Designing an antibody Fv against Bifidobacterium Cas2

The binder covers a surface of the CRISPR-associated endonuclease Cas2 formed by strands, nearby loops and short stretches of helix, where charged and hydrophobic side chains lie close together. All structures and all verdicts on binding here come from computation, not from experiment.

Target sequence: MSDKKRAYLLAYDVCDDRRRAHIAKYLQSYGERLQYSLFYFEIRPARLLQIKRTVENEMDCHEDSVLVVNLGKVEQADNAMEFVGRRSLRDIEIPTVI

Starting design: VH: QVQLQESGPGLVKPSETLSLTCTVSGGSVSHFIYYWGWIRQPPGKGLEWIGSISGKGNTDYNPSLKSRVTISVDTSKNQFSLKMNSMTAADTAVYYCARVTEKLPADPSSRPSPALDYWGQGTLVTVSS VL: QSALTQPPSVSGAPGQRVAISCTGSSANIGARYAVHWYQQLPRTAPKLLIYGNDQRPSGVPDRFSGSQSGTSASLVITGLQPEDEADYFCQSVDSSLAALVFGTGTKVTVL

Numbering is sequential along each chain. Binder positions are marked VH or VL, and each mutation is made on the current lead, the best design so far.

1. VH E102W replaces a CDR-H3 glutamate that forms a salt bridge with target R86. Under this mutation, the interface is predicted to become stronger. The tryptophan packs against target R87, S88, L89 and I92 and hydrogen-bonds to the R87 backbone, while VL S95 gains a backbone hydrogen bond with target I94. Broad contact with this stretch probably outweighs one exposed ion pair. The variant becomes the current lead.

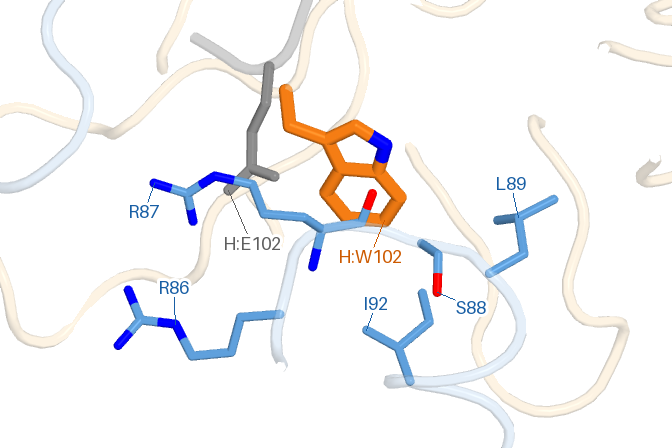
VH E102W beside target R86, R87, S88, L89 and I92, with the old side chain gray, the new one orange and target residues blue. Throughout, dashed lines are the polar contacts of just the one model drawn; the text counts only contacts that most of the models share.

2. VH S30K changes a CDR-H1 serine that only grazes target D78. With it in place, predicted binding stays about level. The lysine is equally peripheral and forms no salt bridge, which may be why its charge adds nothing. The lead is unchanged.

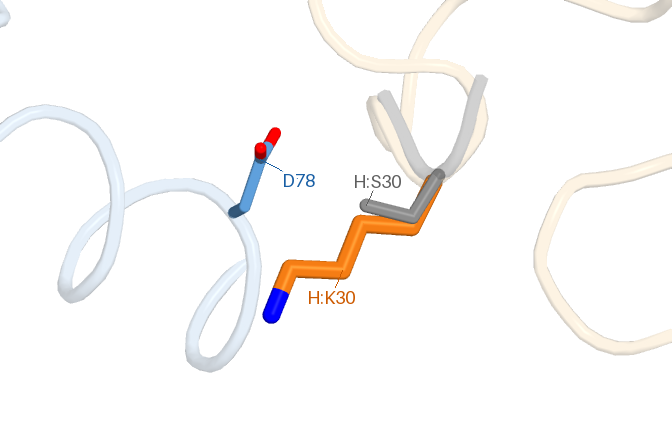
VH S30K near target D78.

3. VH P105E alters a CDR-H3 proline in marginal contact with target Y36. The computed interface is worse than that of the current lead. The glutamate merely brushes target R33 and Y36, and VH L104 loses its packing with target L34. Proline may help by holding the loop's shape, and it stays.

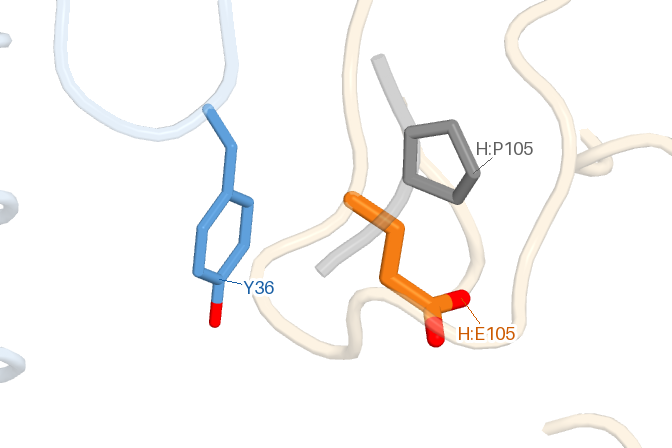
VH P105E near target Y36.

4. VH W102Q exchanges the tryptophan lying along target R87, S88, L89 and I92. This pushes predicted binding sharply downward. Glutamine keeps only a glancing contact with target S88, and the bond between VL S95 and target I94 disappears. A flexible amide apparently cannot replace the ring's surface, so tryptophan is retained.

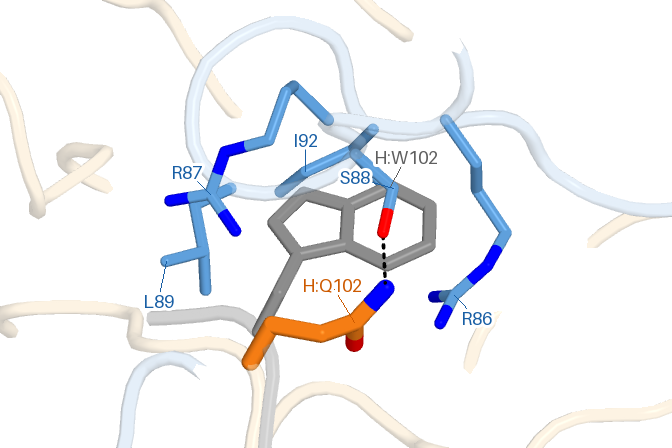
VH W102Q with target R86 to L89 and I92.

5. VH F32M replaces a CDR-H1 ring packed among target L34, Y40, D78, M81 and F83. After the change, predicted affinity is lower. Methionine preserves the backbone hydrogen bond to target D78 but packs only against D78 and M81. This largely hydrophobic patch seems to need the breadth of phenylalanine, which is kept.

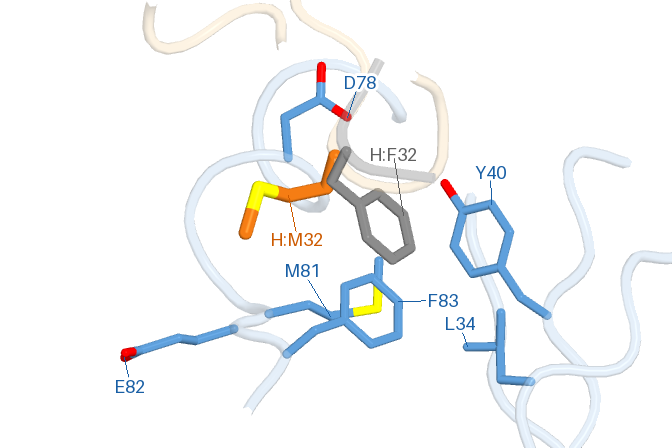
VH F32M among target L34, Y40, D78, M81 and F83.

6. VH R99N changes a CDR-H3 arginine that, in the current lead, makes only slight contact with target E32. Under this mutation, the modelled interface becomes weaker. Asparagine has no stable target contact, and VH Y34 loses its hold on target E32. The arginine remains, probably serving to position that tyrosine and complement the nearby negative charge.

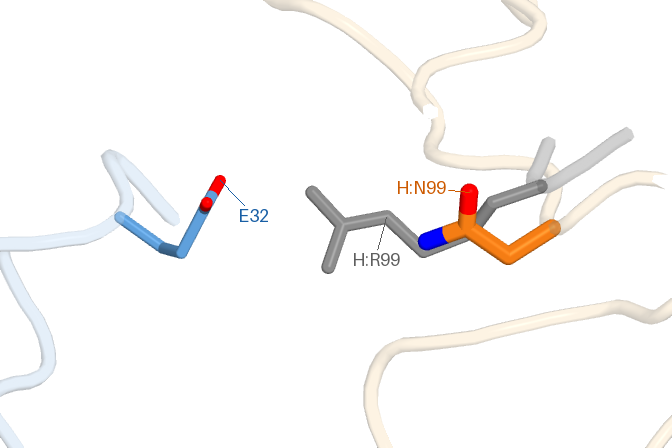
VH R99N near target E32.

7. VH L104Y replaces a CDR-H3 leucine resting on target L34, Q35 and Y36. With it in place, predicted binding rises. Tyrosine keeps those contacts, adds target R33, and hydrogen-bonds to target R86 and the L34 backbone. VH D60 also gains hydrogen bonds to target S88 and the L89 backbone. A larger ring with a polar tip seems to suit this mixed surface, and the variant becomes the current lead.

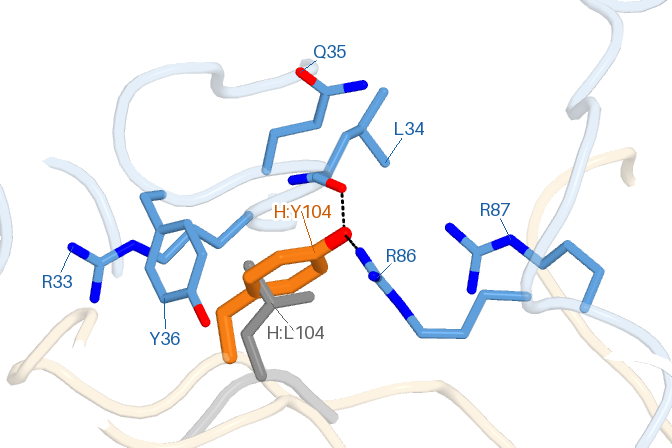
VH L104Y with target R33 to Y36, R86 and R87.

8. VL Y33I changes a CDR-L1 tyrosine that packs against target I92. The computed interface is worse than the current lead's. Isoleucine makes no lasting target contact, suggesting that hydrophobicity without reach is insufficient here. The mutation is dropped.

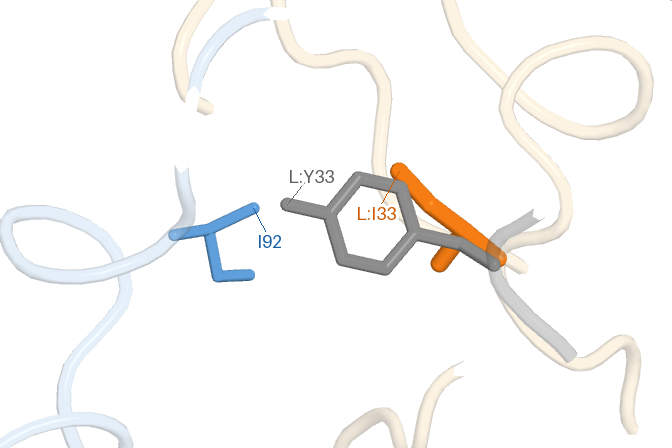
VL Y33I near target I92.

9. VH W102E restores the starting residue in place of a ring now touching target R86, R87, L89 and I92. This pushes predicted binding downward. The salt bridge with target R86 returns, but the ring's packing and backbone hydrogen bond are lost. Charge pairing again appears to be worth less, so tryptophan stays.

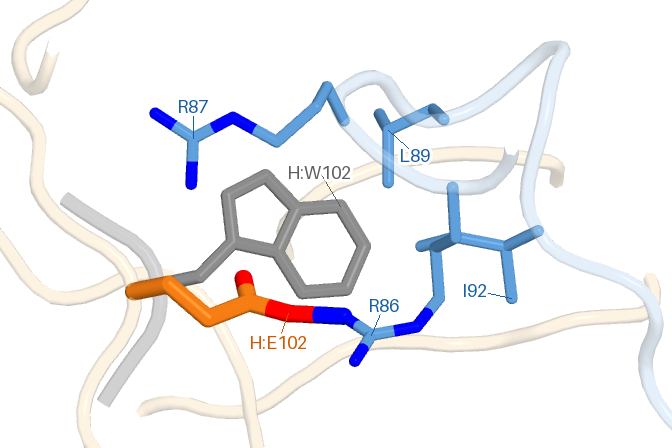
VH W102E with target R86, R87, L89 and I92.

10. VH I33R replaces a CDR-H1 isoleucine seated against target E32, L34 and Y40. After the change, predicted affinity is much lower. Arginine keeps those partners and adds a salt bridge with target E32, but VH Y34 loses its contacts with that glutamate. Burying a long, charged side chain and disturbing the tyrosine probably cost more than the bridge returns. The lead stands.

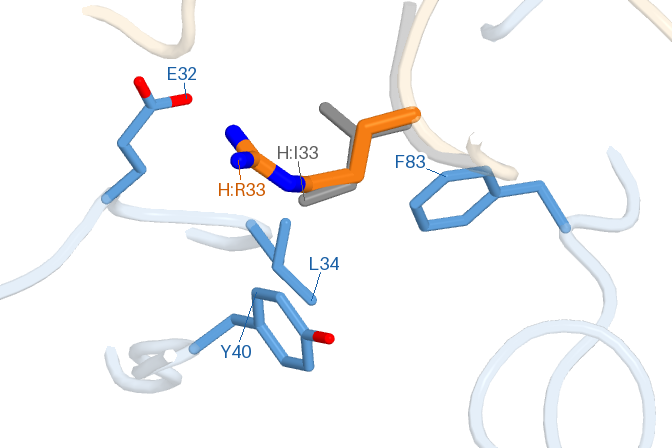
VH I33R with target E32, L34, Y40 and F83.

11. VL Y33S substitutes a small polar residue for the tyrosine on target I92. Under this mutation, the interface is expected to become weaker. Serine, like isoleucine, holds no target contact, and in both variants VH Y104 loses its hydrogen bond to target R86. The long aromatic side chain seems to matter and is retained.

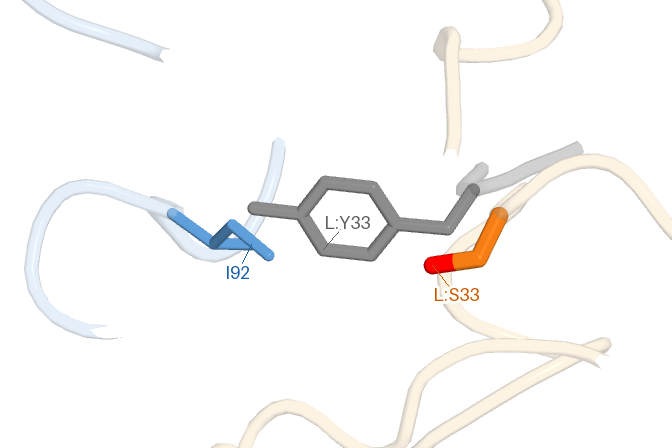
VL Y33S near target I92.

12. VH D60Y replaces a CDR-H2 aspartate that packs against target S88 and L89 and hydrogen-bonds to S88 and the L89 backbone. With it in place, predicted binding falls steeply. Tyrosine touches target L89 and R90 but makes neither bond, and VH W49 loses target L89. The ring probably crowds a site suited to a short acceptor, so aspartate is kept.

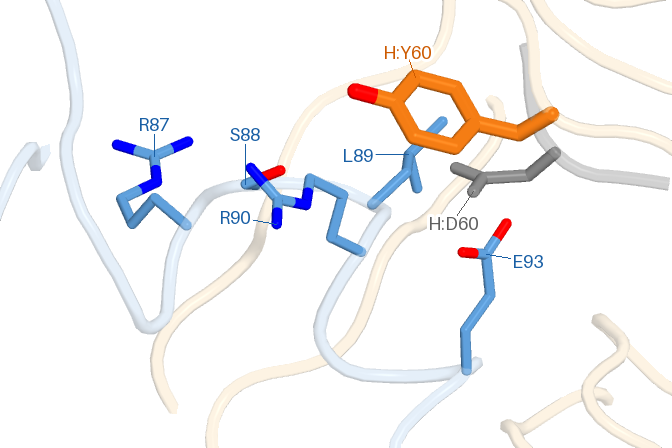
VH D60Y with target R87 to R90 and E93.

13. VH I33F puts a ring in place of the isoleucine against target E32, L34 and Y40. The computed interface is worse than that of the current lead. Phenylalanine gains target F83 and R87, including a backbone hydrogen bond, but gives up Y40. The added contacts do not explain the decline, although both this and the arginine variant suggest a preference for a compact side chain. Isoleucine remains.

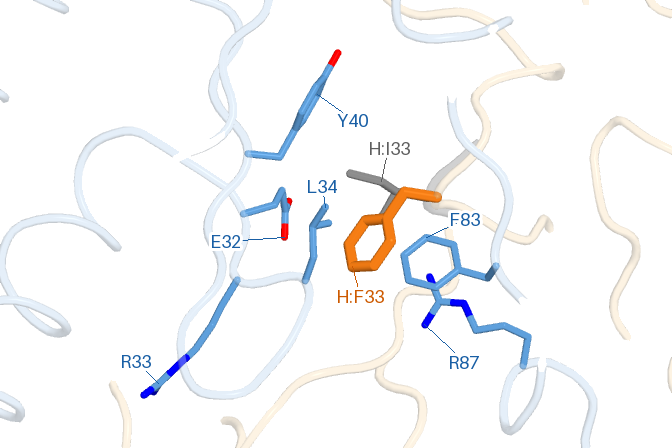
VH I33F with target E32, L34, Y40, F83 and R87.

14. VH T101V changes a CDR-H3 threonine at the fringe of target E32. This leaves predicted binding essentially where it was. Valine, similar in shape, is just as marginal. VH Y104 loses both hydrogen bonds while VH Y35 gains one to the target R87 backbone, so those two bonds may not be indispensable. The lead is unchanged.

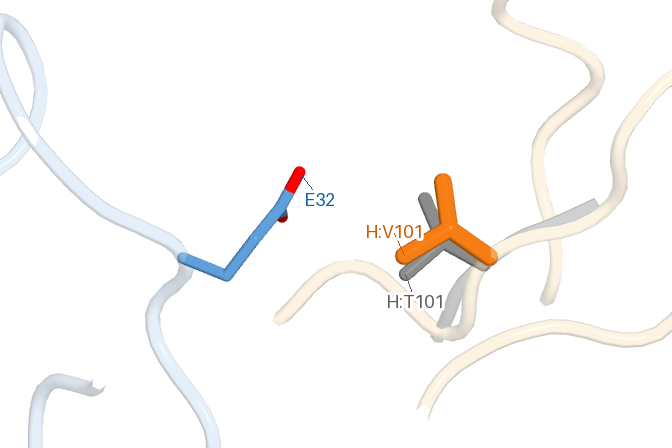
VH T101V near target E32.

15. VH W102G removes the side chain that spans target R86, R87, L89 and I92. After the change, predicted affinity is far lower. Glycine makes no steady contact, the Fv shifts on the target, and VH F32 loses its backbone bond to target D78. The tryptophan, which is kept, appears to anchor the whole arrangement.

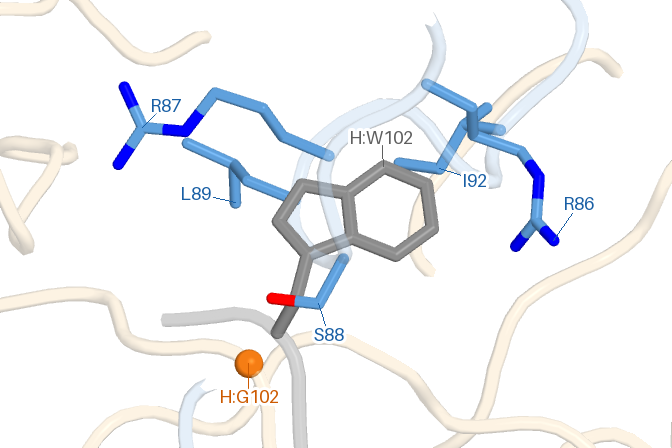
VH W102G with target R86 to L89 and I92.

16. VH Y34R replaces a CDR-H1 tyrosine that packs against and hydrogen-bonds to target E32. Under this mutation, the modelled interface becomes much weaker. The new arginine pairs with target E32, but VH R99 loses its own salt bridge there and VH W102 loses its backbone bond to target R87. The two arginines probably compete for one carboxylate. The mutation is discarded.

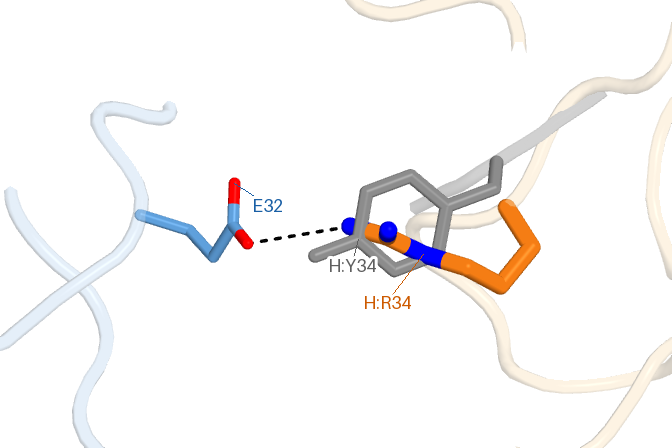
VH Y34R beside target E32.

17. VH P112Q changes a CDR-H3 proline packed against target R86. With it in place, predicted binding falls. Glutamine only skims target Y36 and R86, and both VH W102 and VH Y104 lose contact with R86. The proline may brace the loop around that arginine, and it is retained.

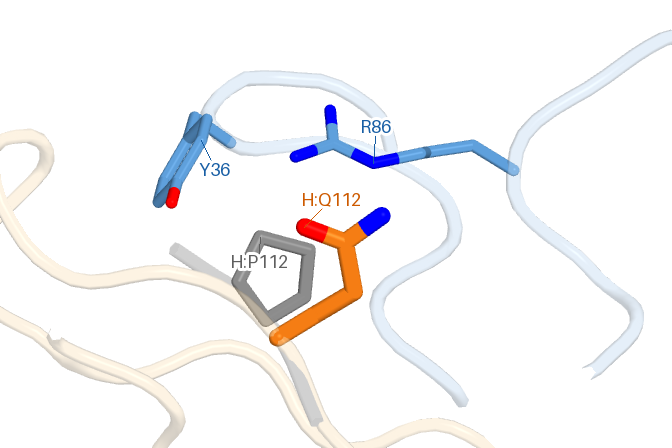
VH P112Q near target Y36 and R86.

The best design overall is that of trial 7, carrying VH E102W + L104Y. It is predicted to bind far better than the starting design, with a confidently modelled interface.

Final design: VH: QVQLQESGPGLVKPSETLSLTCTVSGGSVSHFIYYWGWIRQPPGKGLEWIGSISGKGNTDYNPSLKSRVTISVDTSKNQFSLKMNSMTAADTAVYYCARVTWKYPADPSSRPSPALDYWGQGTLVTVSS VL: QSALTQPPSVSGAPGQRVAISCTGSSANIGARYAVHWYQQLPRTAPKLLIYGNDQRPSGVPDRFSGSQSGTSASLVITGLQPEDEADYFCQSVDSSLAALVFGTGTKVTVL

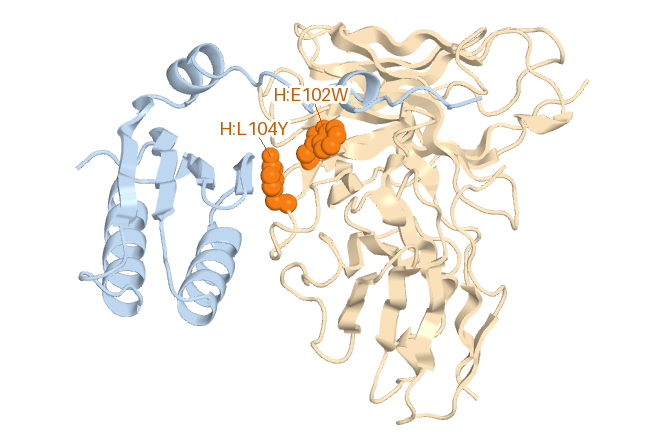
The final complex, with the target pale blue, the binder pale orange and the side chains that differ from the start as orange spheres.

For this target, the predictions favor large aromatic side chains in CDR-H3: tryptophan at VH 102 along target R86, R87, L89 and I92, and tyrosine at VH 104 across target R33 to Y36. They also favor phenylalanine at VH 32 on the patch around target Y40, M81 and F83, compact isoleucine at VH 33, and tyrosine at VL 33 to reach target I92. The preferred polar contacts are a short aspartate at VH 60 for target S88 and the L89 backbone, and VH Y34 together with VH R99 for target E32.

The predictions argue against shrinking these aromatics, adding bulk at VH 33 or VH 60, replacing the prolines at VH 105 and VH 112, and crowding further arginines around target E32. VH 30 and VH 101 tolerate the substitutions tried without gain. Across this surface, well-fitted packing is favored over an extra salt bridge.